Interviewer: How does a nanobody grip a patch where greasy and aromatic side chains mix with histidines and exposed backbone? That is the problem at this site on the multicopper oxidase mco from Bacillota.

The target sequence, possibly a single domain, is: MLQEFKVDGLPMGVVKKGKYDIDPHAHDFNFFTMNGRCFPFVTPLEVNCGDTVRVRLGNAMENGHPIHIHGHQFYVSALDGNIIRPCNRMKKNTIYVASGETSDVEFLANNPGIWPFHCHIPHHMTNNMTDPTGGMFTTIVYK

The starting nanobody is: DVQLQASGGGSVQAGGSLRLSCVASQNILENFVMGWYRQVPGSQRERVALIAGESTLYAGSVEGRFTISRDNAKNSIYLQMNNLKPEDSAVYYCRAWGMYDYWGQGTQVTVSS

Computed backbone of the complex, before any changes:
Amino acid sequence: MLQEFKVDGLPMGVVKKGKYDIDPHAHDFNFFTMNGRCFPFVTPLEVNCGDTVRVRLGNAMENGHPIHIHGHQFYVSALDGNIIRPCNRMKKNTIYVASGETSDVEFLANNPGIWPFHCHIPHHMTNNMTDPTGGMFTTIVYK
Amino acid sequence: DVQLQASGGGSVQAGGSLRLSCVASQNILENFVMGWYRQVPGSQRERVALIAGESTLYAGSVEGRFTISRDNAKNSIYLQMNNLKPEDSAVYYCRAWGMYDYWGQGTQVTVSS
Repeated sequence: MLQEFKVDGLPMGVVKKGKYDIDPHAHDFNFFTMNGRCFPFVTPLEVNCGDTVRVRLGNAMENGHPIHIHGHQFYVSALDGNIIRPCNRMKKNTIYVASGETSDVEFLANNPGIWPFHCHIPHHMTNNMTDPTGGMFTTIVYK
Repeated sequence: DVQLQASGGGSVQAGGSLRLSCVASQNILENFVMGWYRQVPGSQRERVALIAGESTLYAGSVEGRFTISRDNAKNSIYLQMNNLKPEDSAVYYCRAWGMYDYWGQGTQVTVSS
């Protein structure tokens, strides 16, 4: 689940540990999440070599997110829950997930390693370059 | 551009230890897969160790002997190499890979029997 928030008082520099308020009416987002967390606290995609992995990407907020995979390519297998016939699936390494939409992507786990999986907009994947950085970024980790 | 500077190589006898360091020129490496690779002349670079967040991965040949670590305050990663063997002799390269792919210039490790 892809989300974005305006966190009040979040500096462009060093971020202190603490509790912060969210401004639900702002559009100048500064906090970008996967499943409500930023890197490095996003759960990694743990896979075994030989798996066919399905990832369902849902965008709950107003900005579109180009989600990029490293070390692999994926097939687009569904859009908004509508299954695409196998012969019609496109092979890509980035999928743009528009506001309010879902996309299912499937890849073969055939390349052991640790691989980035993230929004390809630089300030989304880094929470506007805060220190520490966060953002809409996780990894694919082979067991 | 980000520059990666690898250091800490040298010559040791088998069973010895070395600690490699890799320092980034800018504080932008947190959202990267970081790692160490090695190369002997005439071979392809091989993956030695990777780190991203709390996840680590080691080549089977070094598991239990090498430890990768990160110090974000110093923009650095480290490779602690213990119980070194002659087959560990190589040029060691650090890598940072995310939106961009950066490589260090390498540091020579030589292990004599």

Designer: It has to bury nonpolar surface without stranding polar groups. The structures and binding changes here are all computed, not measured, and may be mistaken. Numbering runs sequentially along each chain, not by an antibody scheme. Mutations are in the binder, and each mutant is compared with the template, the best design so far.

Interviewer: What does A52→G do?

Designer: Computed binding goes down. This CDR2 alanine only grazes the target's F39, I114 and T139, yet with glycine there is no reliable pose. The methyl may fill a small space, or glycine may loosen the loop.

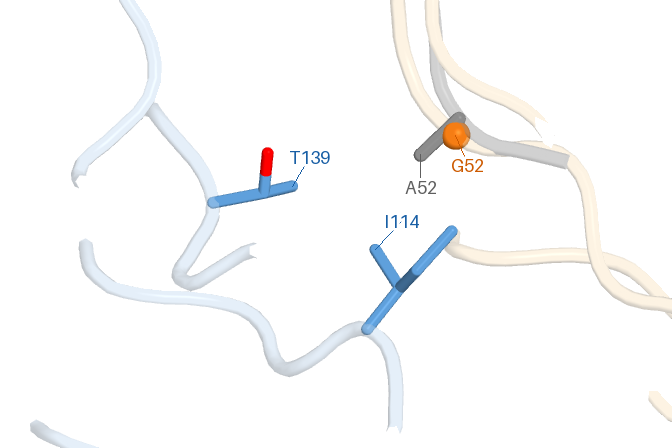
A52→G laid onto the template's pose near target I114 and T139, with the old side chain gray, the new one orange and target residues blue. Only one of the repeated predictions is pictured each time, with dashes for its possible hydrogen bonds; the text goes by what most predictions agree on, which may be fewer bonds.

Interviewer: And E30→P + W97→Y?

Designer: Computed binding goes up, making this the template. In CDR1, E30 hydrogen-bonds to target T133 but sits near the like-charged D131. Proline gives up both the bonds and the repulsion, and rests against P132 and T133. In CDR3, tyrosine loses tryptophan's hydrogen bond and packing with target H70, keeps W115 and bonds to the backbone of I114. The binder's V33 loses touch with W115. Either mutation could account for the gain.

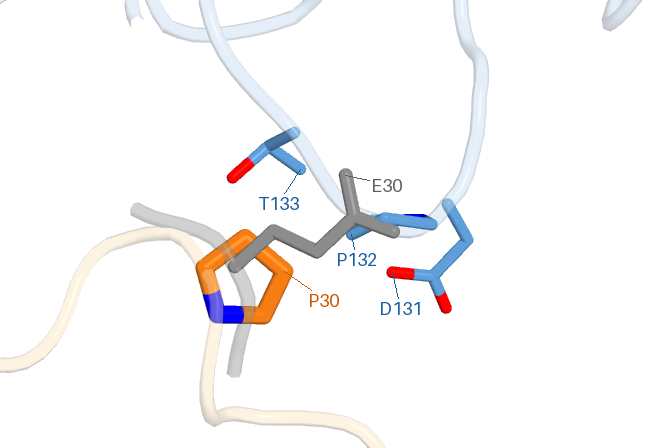
E30→P beside target D131, P132 and T133.

Interviewer: What about N31→W + V33→M?

Designer: Computed binding drops sharply, and no dependable pose emerges. In the template's CDR1, N31 hydrogen-bonds to the backbone of target M125, while V33 lies against I114 and P116. Larger side chains may break that bond and crowd the surface, though I can't divide the blame.

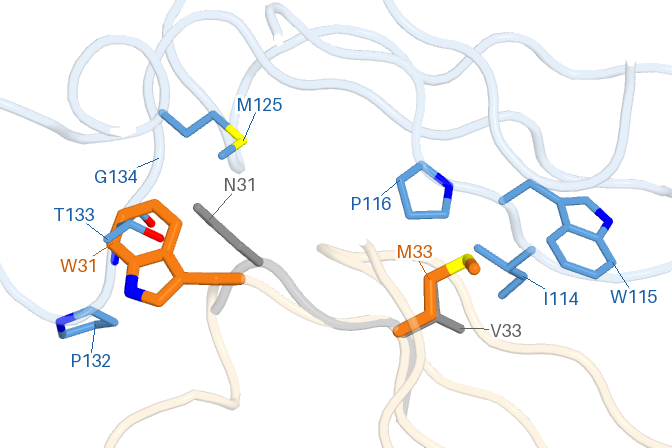
N31→W + V33→M laid onto the template's pose, with target I114, W115, P116, M125 and T133.

Interviewer: How does A52→V fare?

Designer: Computed binding goes far down, with no trustworthy pose. Valine adds a branch where alanine just reaches the target's F39, I114 and T139. Since glycine also loses, I infer a close fit that suits a lone methyl.

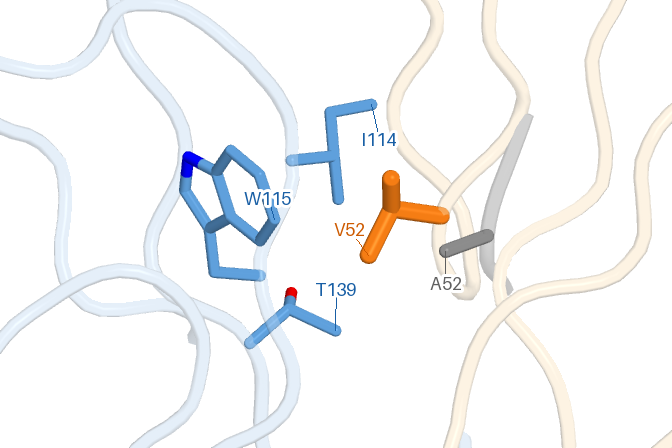
A52→V laid onto the template's pose near target I114, W115 and T139.

Interviewer: Then A52→S + Y97→F?

Designer: There is a large fall in computed binding, and the pose is uncertain. Phenylalanine lacks the hydroxyl that presumably makes Y97's bond to the target's I114 backbone. Serine brings a hydroxyl into alanine's largely nonpolar surroundings. Either could be costly.

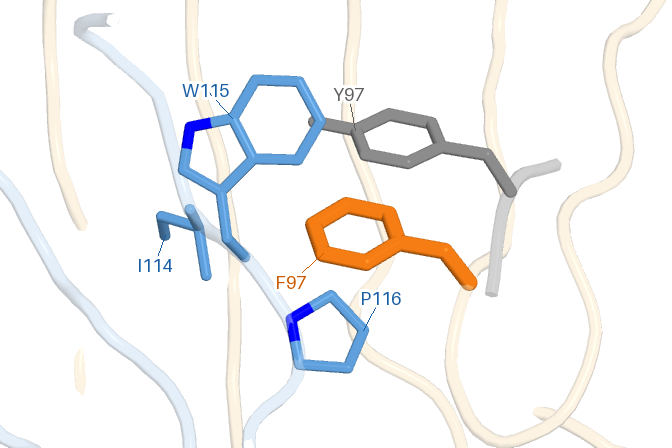
Y97→F beside target I114, W115 and P116.

Interviewer: What happens with P30→V + A52→D?

Designer: Computed binding goes down steeply, without a credible pose. Valine replaces the rigid ring resting on target P132 and T133, and aspartate puts a charge near F39 and I114. The single mutants at 52 make me suspect the aspartate, but it isn't isolated.

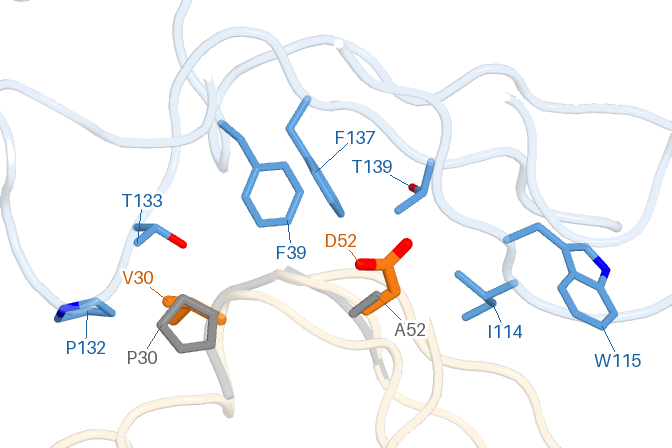
P30→V + A52→D laid onto the template's pose, with target F39, I114, P132, T133 and T139.

Interviewer: And G53→D?

Designer: Down goes computed binding, by a wide margin, and the model finds no convincing pose. This CDR2 glycine skims the target's F39 and P40. There may be no room for a side chain, or the loop may need a backbone shape that glycine adopts most easily.

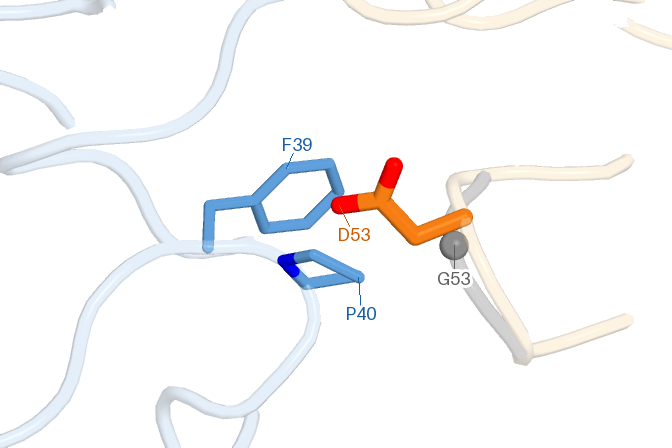
G53→D laid onto the template's pose beside target F39 and P40.

Interviewer: What of A52→S + G53→Y?

Designer: Computed binding falls a long way, leaving the pose unresolved. Both CDR2 residues originally sit lightly against the target around F39. A hydroxyl and a large ring may overfill that space, though their separate effects are unknown.

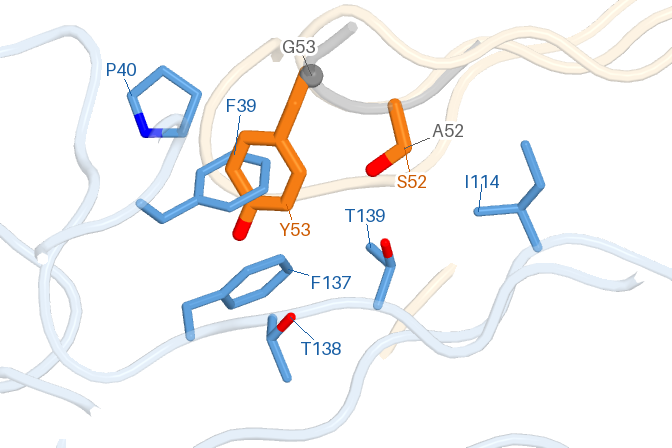
A52→S + G53→Y laid onto the template's pose near target F39, P40, I114 and T139.

Interviewer: How about Y97→L?

Designer: Computed binding goes up strongly, and this becomes the template. Leucine gives up the bond to the target's I114 backbone but fits against H70 and P116 as well as W115. Elsewhere, the binder's framework R47 gains contact with target G113, and its CDR2 L57 with Y142. A compact, branched side chain seems to let the whole face settle better, outweighing the lost hydrogen bond.

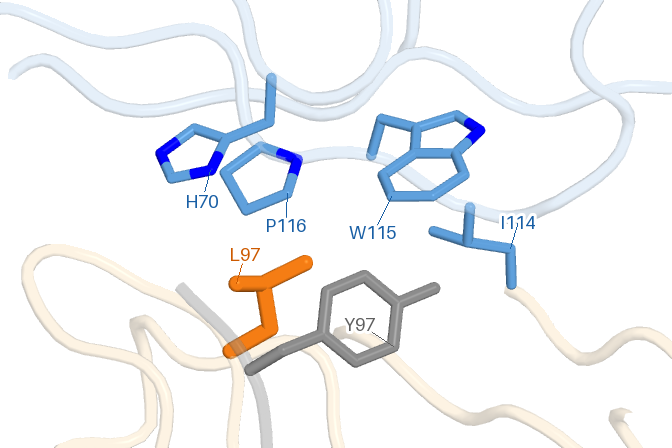
Y97→L among target H70, I114, W115 and P116.

Interviewer: What does G53→F give?

Designer: A large drop in computed binding, with no reliable pose. In principle a phenyl ring could pack with the target's F39 and P40, which glycine merely brushes. Since charged and nonpolar replacements both lose, space or backbone shape is a likelier limit than polarity.

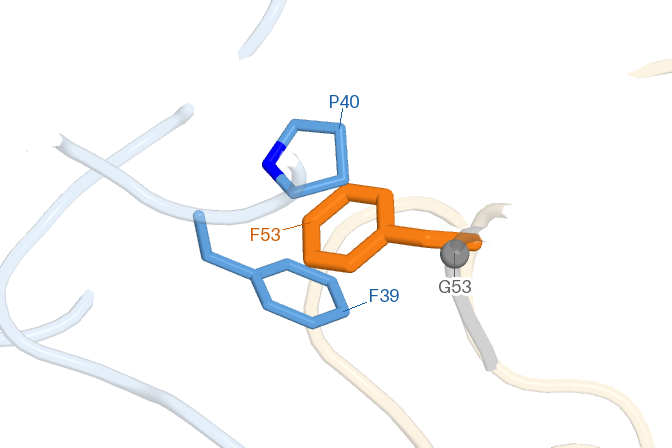
G53→F laid onto the template's pose beside target F39 and P40.

Interviewer: And A52→G + L97→Y?

Designer: Computed binding goes down heavily. Tyrosine regains the bond to the target's I114 backbone and touches W115 and P116, but loses H70. Glycine keeps only a faint contact with I114, letting go of F39 and T139. Earlier single mutants favor both alanine and leucine, so each change probably contributes.

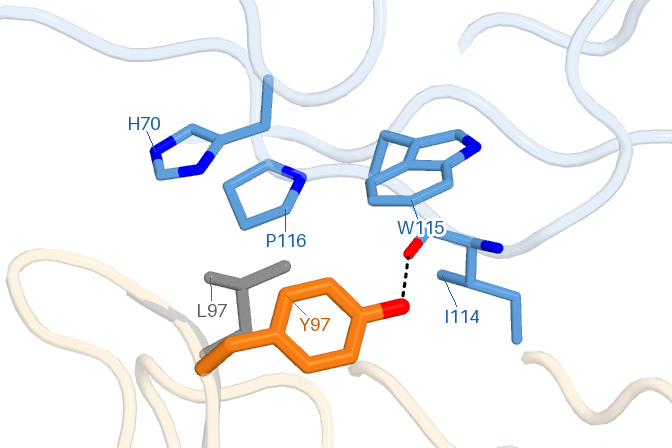
L97→Y among target H70, I114, W115 and P116.

Interviewer: Where does L29→S + G98→D land?

Designer: Far down in computed binding. In CDR1, L29 has no lasting target contact, whereas serine bonds to the backbone of T133. In CDR3, aspartate keeps glycine's backbone bond to target H70. The binder's N31 gains target F39, while L57 loses Y142. These contacts don't explain so large a loss. Perhaps leucine supports its own loop, or the new charge is poorly accommodated.

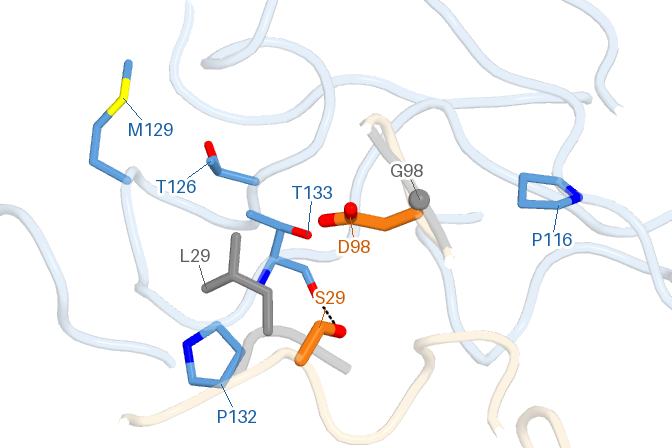
L29→S + G98→D with target P116, T126, M129, P132 and T133.

Interviewer: What about L29→F + L50→Y?

Designer: Computed binding goes down. Phenylalanine, like leucine, makes no consistent target contact, and tyrosine at 50 in CDR2 still lies on target G113 and I114. However, the binder's P30 loses T133 and R47 loses G113, suggesting that added bulk nudges the binder out of place.

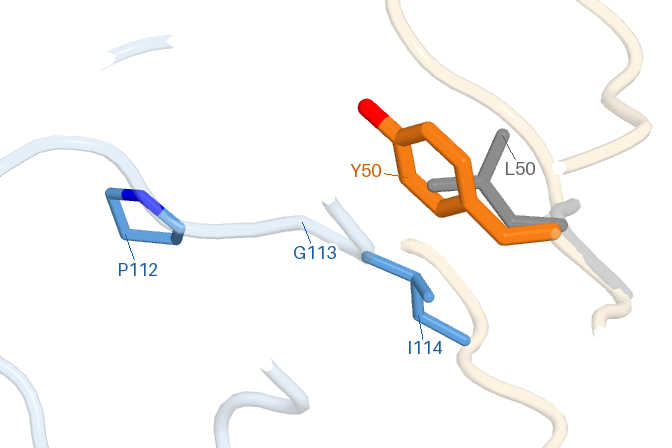
L50→Y beside target P112, G113 and I114.

Interviewer: And P30→Y + T56→L?

Designer: Computed binding rises, so both mutations enter the template. Proline's contact with target T133 gives way to tyrosine against P132, and aromatic rings often pack well on proline. In CDR2, leucine only grazes target I114, as threonine does. That makes tyrosine the more visible explanation, but neither mutation is tested alone.

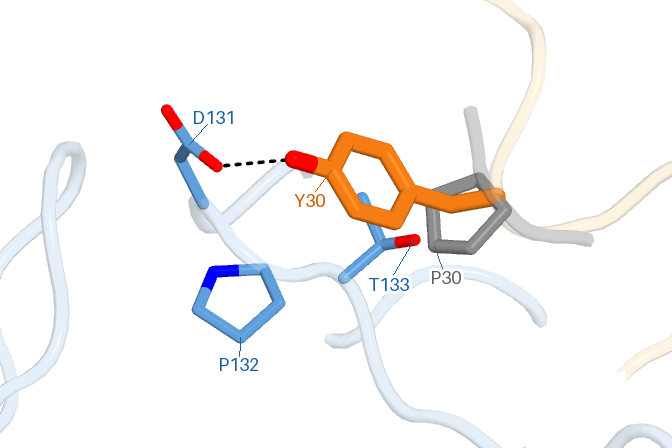
P30→Y beside target D131, P132 and T133.

Interviewer: How does L50→Y + S55→R turn out?

Designer: Computed binding goes down markedly. In CDR2, arginine leaves serine's partner, target V141, to touch P44 and form a salt bridge with E46. Tyrosine moves from G113 and I114 to V141. The binder's N31 loses packing with target F137, and R47 with P112 and G113. The salt bridge apparently can't pay for that shifted interface.

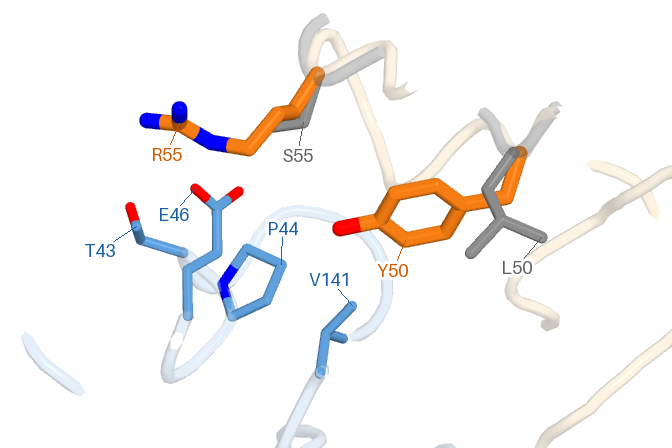
L50→Y + S55→R near target P44, E46 and V141, with the template laid onto the mutant's pose.

Interviewer: What does M99→L do?

Designer: Computed binding stays about level, and the template keeps methionine. At this CDR3 position leucine covers the same target residues, H120, P122 and M125, although the binder's L57 loses Y142. Similar size and greasiness seem to be enough here.

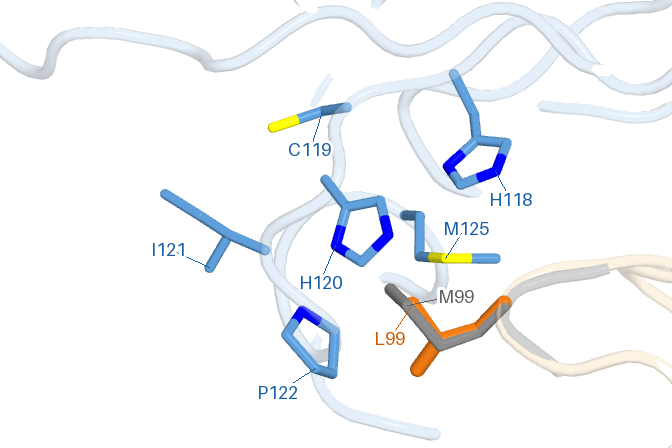
M99→L beside target H120, P122 and M125.

Interviewer: And A52→Y + M99→Y?

Designer: Computed binding plunges, and no pose is well supported. One ring replaces the methyl near target F39, I114 and T139, and the other replaces the flexible chain on H120, P122 and M125. Crowding at 52 could be sufficient, so this says little about tyrosine at 99.

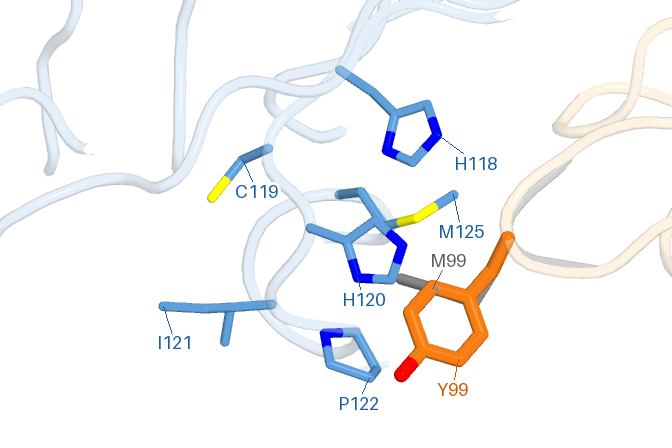
M99→Y laid onto the template's pose beside target H120, P122 and M125.

Interviewer: Which design comes out best overall?

Designer: The one carrying E30→Y + T56→L + W97→L relative to the start. Its computed binding is far higher, and its interface is predicted with confidence.

Its sequence is: DVQLQASGGGSVQAGGSLRLSCVASQNILYNFVMGWYRQVPGSQRERVALIAGESLLYAGSVEGRFTISRDNAKNSIYLQMNNLKPEDSAVYYCRALGMYDYWGQGTQVTVSS

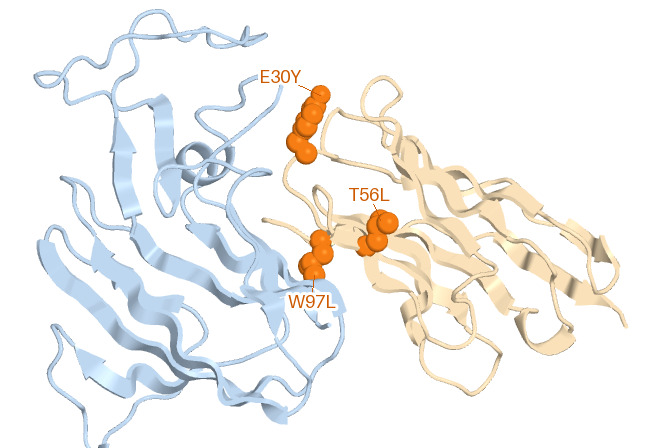
The final complex, with the target pale blue, the binder pale orange and side chains that differ from the start as orange spheres.

Interviewer: So what does this target want from a binder?

Designer: The predictions favor close nonpolar packing along the target's G113 to P116 stretch, supplied by the binder's V33, L50, L57 and L97. The clearest gain comes from leucine over tyrosine at 97, where it also reaches target H70. Position 99 suits methionine or leucine against H120, P122 and M125. At 30, the favored designs have an uncharged ring by target P132 instead of an acid near D131, though always alongside another mutation.

Hydrogen bonds surround that packing. The binder's N31 bonds to target T133 and the backbones of M125 and G134, R47 to the backbone of P112, and the G98 backbone to H70. The small S55 rests on target V141.

The predictions also favor keeping alanine at 52 and glycine at 53, however light their contacts look. They argue against bulk or charge there and, less firmly, against tyrosine at 50 or trading established packing for a new polar contact.